# Reading a minibinder's interface with an acyl carrier protein

The target is an acyl carrier protein sequence from an unclassified Candidatus Epulonipiscium: MTFDKVKEIISNNLNIPISKIKLKSRLLHDFNADSLDLYQIVMNIEMDFDFEIDEKDIYKIKRVQDIVFIIDDKLSTDIDKKTENF

The starting design is an 82-residue minibinder: PSPFVRRLAPRIMHPVRTEAPPLLPHGDELERLIRSIGSDEKAMEFLGLFKDFIHGTAGMTDAEMAAAFPEFLRQARARLVN

The two are predicted to dock like this:
Amino acid sequence: MTFDKVKEIISNNLNIPISKIKLKSRLLHDFNADSLDLYQIVMNIEMDFDFEIDEKDIYKIKRVQDIVFIIDDKLSTDIDKKTENF
Amino acid sequence: PSPFVRRLAPRIMHPVRTEAPPLLPHGDELERLIRSIGSDEKAMEFLGLFKDFIHGTAGMTDAEMAAAFPEFLRQARARLVN
């Protein structure tokens, strides 16, 4: 699940228990994540999922759910480019 | 360097948020070090080292942090080559 993977990445990079990470959590205000923290999380995602997140999308990230939406959108686009099984 | 490694330098040197780190001397040296990184895993390691340096020097004056930066670069280069 995308949210479960995102929780793991945030937990590891920010040293926050997974149980405190909610979809609506604010990275800056709730976790004190600065720009370097954000880029560490973003680049970890880019490596794990093997895609690039555009700078314009990174600029808009405020909540954990924004990250989940970016990942799900990219995964949906990749599935559309491949023949569907079924 | 890989496209992943190439994205590292602008993110460190020109962050999307308006708040930037204190002025760092040796910006050309920093950029050259980053471009010499040979793997995505080492790029992630460097980002962690850089973050730790910036956070660890947050209580310093700009002059004190700038004086510590050349040794950080030397240590980071030594680690990335190995």

The site is mostly helical. On the target, L36, Y39, M43 and M47 offer hydrophobic surface, bordered by acidic D34, D37, E46, E52 and E55. The binder meets it with helices 1 and 3. All structures and outcomes here are computed, and none has been confirmed by experiment.

Substitutions are always in the binder. Each mutant is compared with the baseline, the best design so far.

## Around the target's methionines and glutamates

Binder R7, in helix 1, forms salt bridges with target E46 and E52, while binder M44, in helix 3, rests on target M43, N44 and M47. Does R7K+M44L help or harm binding?

Prediction: it harms. Both new residues keep those partners, but binder R11 and V16 lose hydrogen bonds to target I53 and Y39. Neither substitution can be blamed individually.

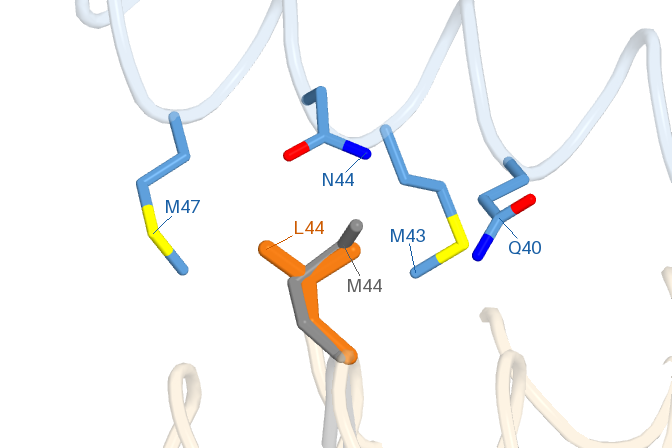
M44L beside target Q40, M43, N44 and M47, with the old side chain gray, the new one orange and target residues blue. Each close-up shows one of several predicted models, with close polar atoms joined by dashes; the text counts only contacts that most of the models share.

Binder F4, in helix 1, lies against target M43, E46 and M47. How does F4Y affect the favourability of binding?

Prediction: it drops sharply. Tyrosine keeps the methionines but leaves E46. Its hydroxyl may be costly to bury on this greasy patch.

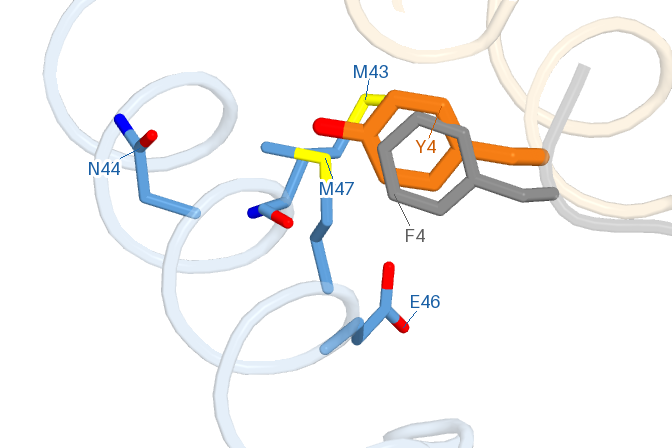
F4Y with target M43, N44, E46 and M47.

F4R puts a charge at that same methionine-facing position. Is it true that this mutant and the baseline bind about equally?

Prediction: false; the mutant binds far worse. Arginine finds no stable partner, the binder shifts, and its R7 loses the salt bridge to target E46. Both results suggest that position 4 needs a nonpolar side chain.

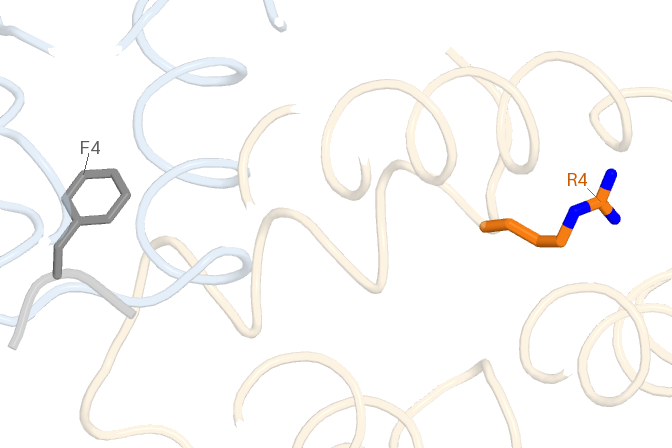
F4R, with the old binder laid onto the new pose and no target residue close enough to draw.

Binder R11, in helix 1, lies along target Y39 and M43, pairs with E46 and E55, and hydrogen-bonds to the I53 backbone. Binder G48, in helix 3, grazes target Q40. Which way does R11Y+G48R shift affinity?

Prediction: steeply downward. The model cannot place the binder reliably. Losing arginine's polar network is a plausible cause, though added bulk at 48 could contribute.

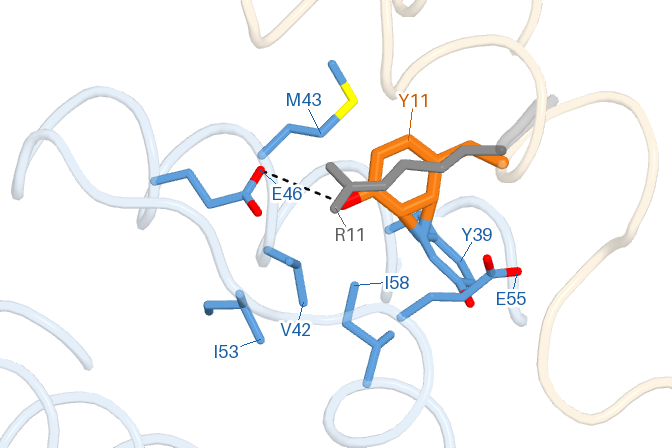
R11Y with target Y39, M43, E46, I53 and E55.

Is M44F, an aromatic swap where the binder covers target M43, N44 and M47, an improvement?

Prediction: no, it is on par. The ring keeps those neighbours and adds target Q40. There seems to be room here, but little reward for filling it.

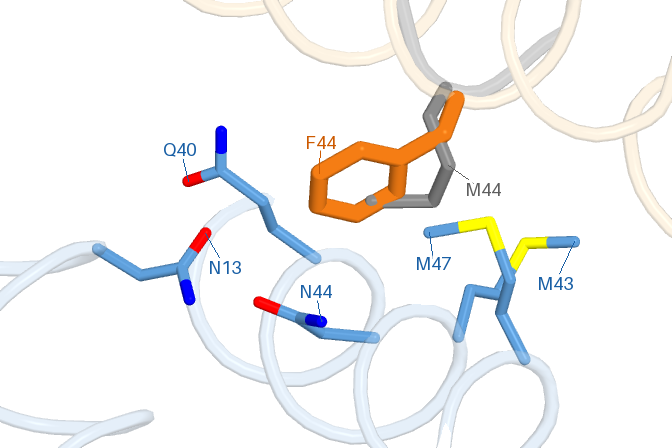
M44F with target Q40, M43, N44 and M47.

## The rim and the acidic patch

Binder E19, in helix 1, only brushes target S35. Does the binder attach better after E19Q?

Prediction: no, about as before. Glutamine makes no lasting contact, and there was probably little to lose.

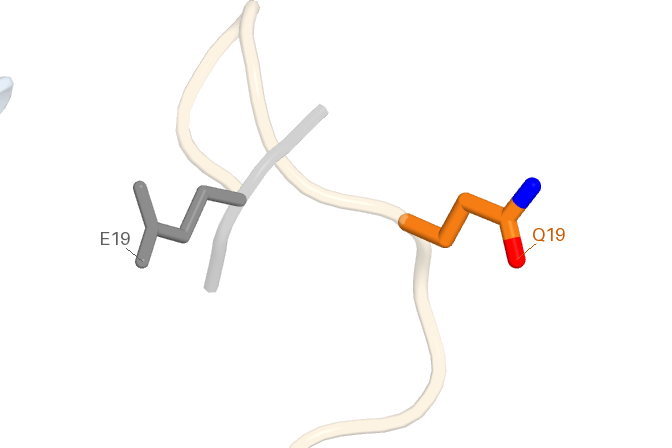
E19Q, with the old binder laid onto the new pose and no target residue within drawing range.

R7Y replaces the binder arginine that bridges target E46 and E52. Does it help or harm?

Prediction: it harms badly. No dependable pose emerges. Neutral tyrosine cannot form salt bridges, which suggests that these carboxylates need a positive partner.

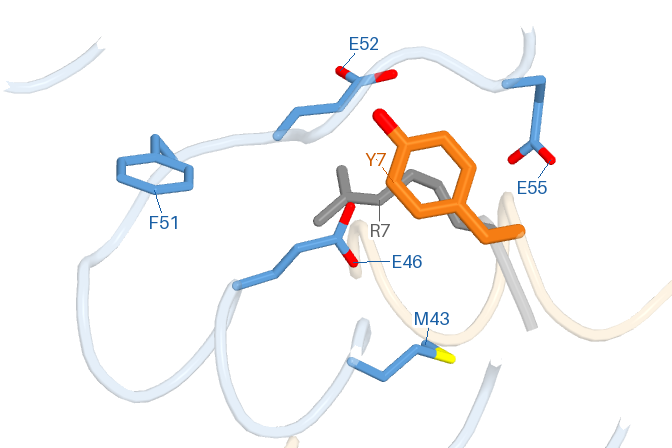
R7Y laid onto the earlier design's pose, with target E46, F51, E52 and E55.

Binder P22 sits in a loop, with no regular target contact. What does P22E do to the favourability of binding?

Prediction: it goes up, and P22E enters the baseline. Glutamate also stays clear of the target, and binder V16 loses its hold on target Y39. The contacts do not explain the gain.

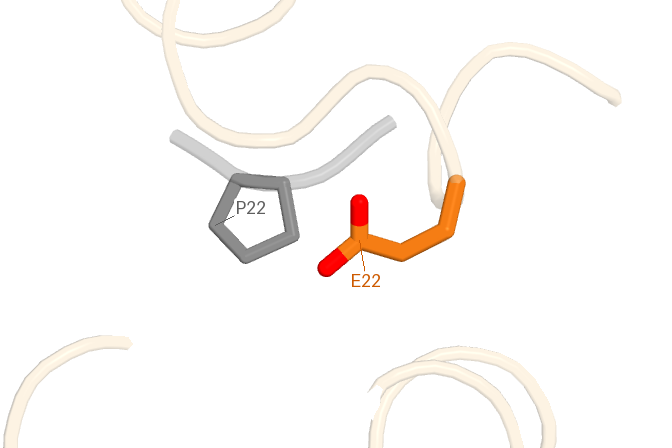
P22E, with the old binder laid onto the new pose and no target residue near enough to show.

R11D+M44H changes the binder's link to target E46, E55 and I53, and its cover over target M43, N44 and M47. True or false: mutant and baseline bind about equally?

Prediction: false; the mutant is far worse. Its placement becomes uncertain. Aspartate probably repels the glutamates, and histidine may suit the methionines poorly, but the effects cannot be separated.

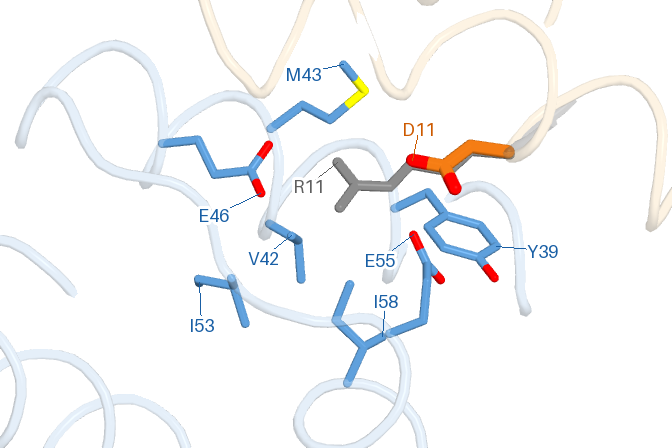
R11D laid onto the earlier design's pose, with target Y39, E46, I53 and E55.

## Outlying positions and target M43

Binder I37 is a loop residue without a steady target partner. In which direction does I37L move affinity?

Prediction: neither. Leucine does not engage the target either, and such a similar side chain presumably changes little.

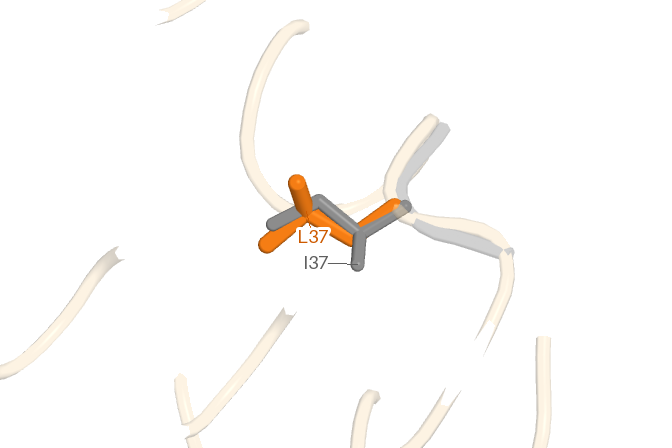
I37L, with no target residue close enough to draw.

Binder L8, in helix 1, leans on target M43. Does L8F improve on the baseline?

Prediction: no, it is a long step backward. Phenylalanine still meets M43, but binder K51 loses contact with target L36. The larger ring may disturb how the helices settle onto the site.

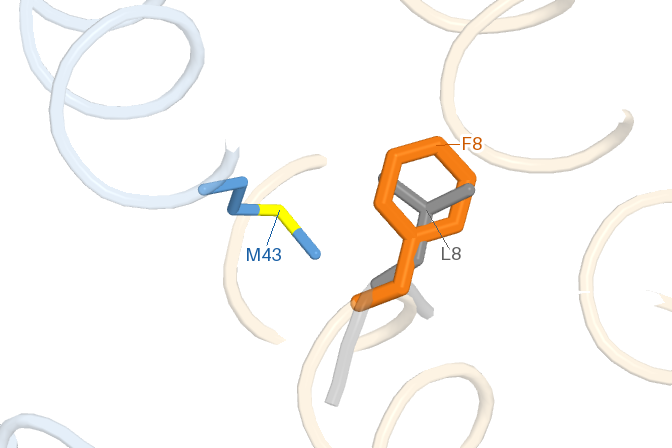
L8F next to target M43.

Binder M65, in helix 4, has no consistent contact with the target. Does M65R make the binder attach better?

Prediction: yes, and M65R is carried forward. Arginine gains no direct partner, so contacts offer no explanation. Long-range attraction to the acidic target is possible, although P22E helped with the opposite charge.

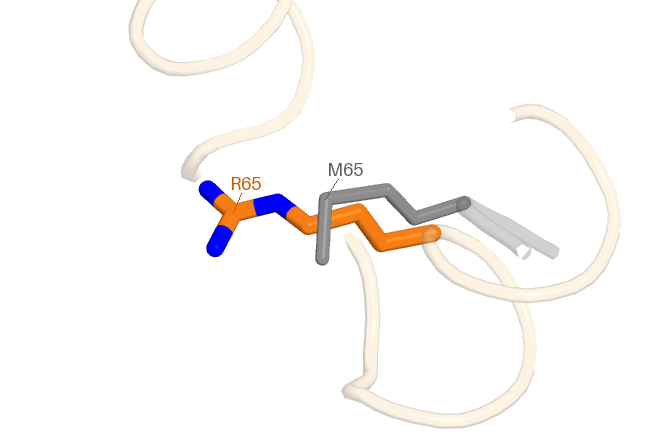
M65R, with no target residue within drawing range.

## Along target S35, Y39 and E55

In helix 1, binder P10 has no stable target contact, while P15 touches target S35, L36 and Y39. Does P10R+P15V help or harm?

Prediction: it helps, and both substitutions join the baseline. R10 packs against target E55 and forms a salt bridge with it. V15 keeps L36 and Y39 but leaves S35, and binder R11 comes off target M43. The new charge pair may matter, as may removing helix-straining prolines, but neither substitution is tested alone.

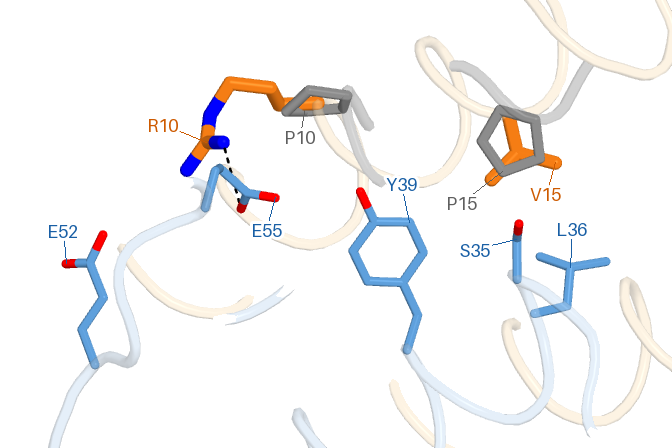
P10R+P15V with target S35, L36, Y39, E52 and E55.

In this baseline, binder E19 hydrogen-bonds to target S35. How does E19D affect the favourability of binding?

Prediction: it is essentially unaffected. The shorter aspartate scarcely reaches S35, so that hydrogen bond appears dispensable.

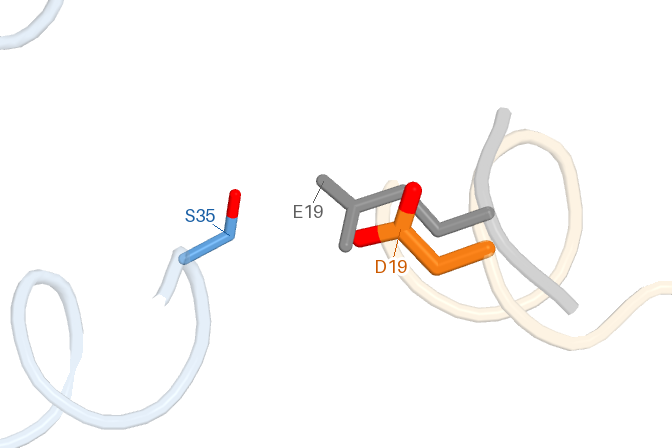
E19D near target S35.

Binder R11 still touches target Y39, pairs with E46 and E55, and bonds to the I53 backbone. Is it true that R11W binds about as well as the baseline?

Prediction: false; it binds far worse. Tryptophan packs against target Y39, M43 and I58, but the salt bridges and backbone bond vanish. This lone substitution suggests that hydrophobic bulk cannot replace them.

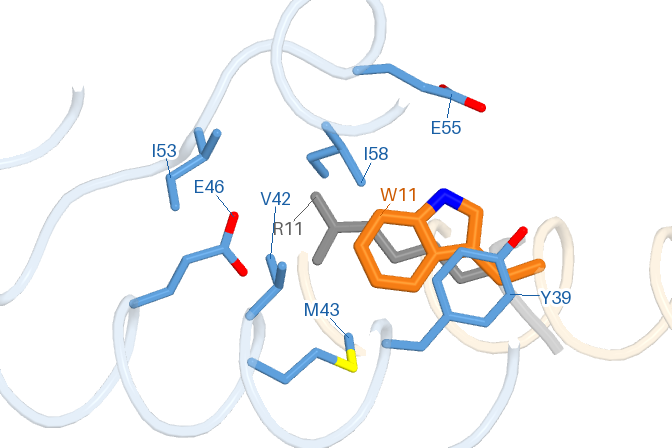
R11W with target Y39, M43, E46, I53, E55 and I58.

## Helix 3 and the flanks of the site

Binder L47, in helix 3, now rests against target Q40. Which way does L47F push affinity?

Prediction: neither way. The ring adds target L36 and Y39, and binder R11 regains target M43. As at position 44, extra packing seems tolerated without being useful.

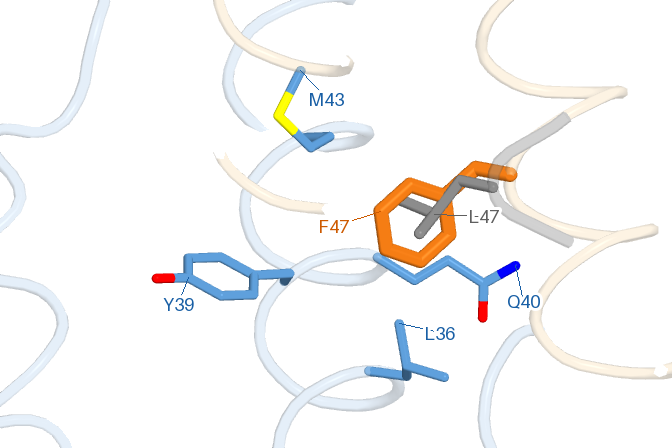
L47F with target L36, Y39, Q40 and M43.

Binder L8 contacts target M43. Binder K51, in helix 3, lies against target L36, pairs with D37, and hydrogen-bonds to Q40 and the N13 backbone. Is L8A+K51Q an improvement?

Prediction: no, it is a step backward. Alanine still touches M43. Glutamine keeps L36 and hydrogen-bonds to D37, but loses the salt bridge and the links to N13 and Q40. That thinner network could explain the decline, though the smaller alanine may share responsibility.

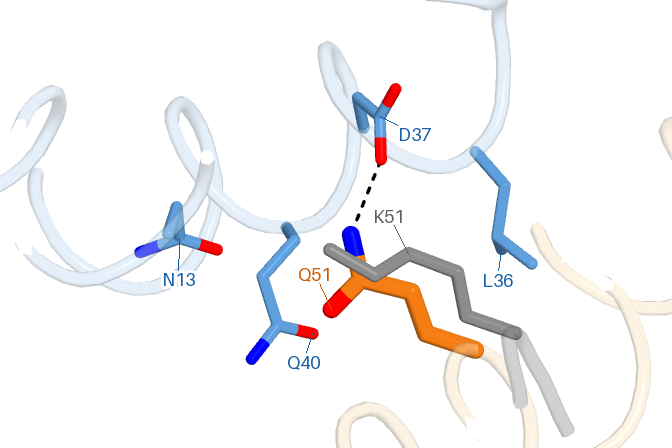
K51Q with target N13, L36, D37 and Q40.

Binder E41, in helix 3, just skims target M47. Does the binder attach better with E41D?

Prediction: no, much as before. Aspartate keeps the charge and the faint contact, so side-chain length probably matters little here.

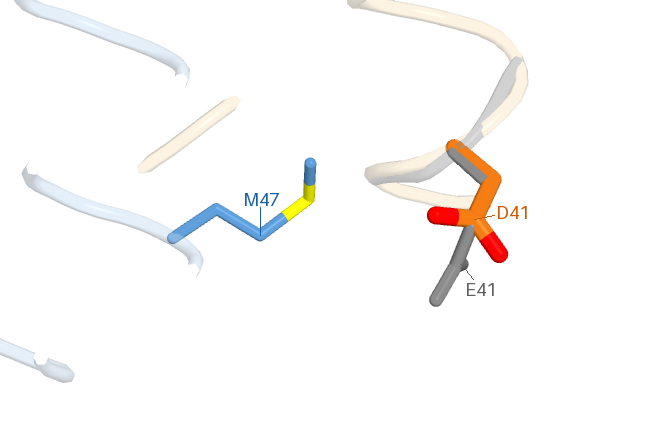
E41D near target M47.

R11V+E19S alters the binder arginine that holds target Y39, E46, I53 and E55, and the glutamate bonded to target S35. Does it help or harm?

Prediction: it harms greatly. Valine keeps only Y39, and serine has no steady partner. Binder R7 picks up target M43 and the I53 backbone, and binder R10 pairs with target E52, evidently without compensating. Since position 19 tolerated other changes, losing R11 is the likelier cause.

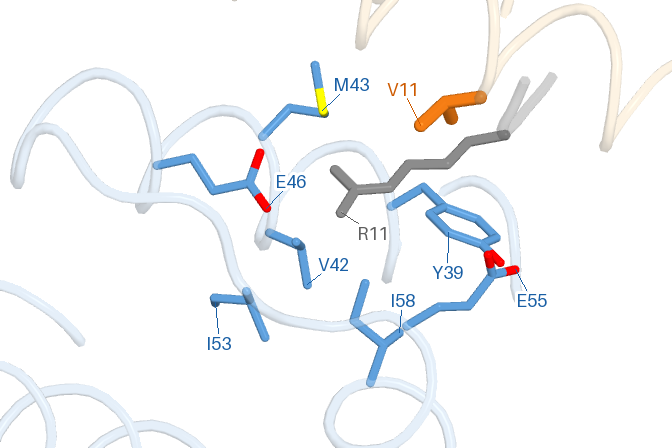
R11V with target Y39, E46, I53 and E55.

## What this target wants

The best design carries P10R+P15V+P22E+M65R. It has a confidently modelled interface and is predicted to bind far better than the start: PSPFVRRLARRIMHVVRTEAPELLPHGDELERLIRSIGSDEKAMEFLGLFKDFIHGTAGMTDAERAAAFPEFLRQARARLVN

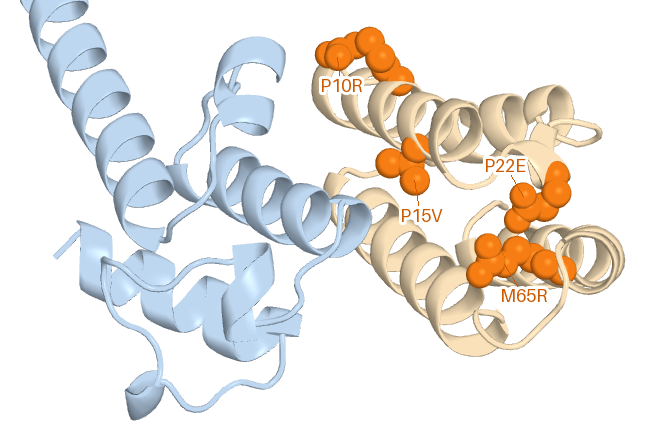
The final complex, with the target pale blue, the binder pale orange and side chains that differ from the start as orange spheres.

The predictions favor long, positive side chains facing the target's acids. Binder R11 reaches target E46, E55 and the I53 backbone, and binder R7 bridges target E46 and E52. Binder R10 at target E55 and binder K51 at target D37 fit this theme, though both are tested only in paired substitutions.

Over target M43 and M47, they favor well-fitted nonpolar residues: phenylalanine at binder position 4, leucine at 8, and methionine or phenylalanine at 44. Binder V15, F50 and I54 cover target L36, though the last two are untested. Binder E22 and R65 are favored without any direct contact to explain why.

The predictions argue against replacing R11, putting tyrosine at 7, adding a hydroxyl or charge at 4, or enlarging 8 to phenylalanine. Larger rings at 44 and 47, and conservative swaps at 19, 37 and 41, bring no expected gain.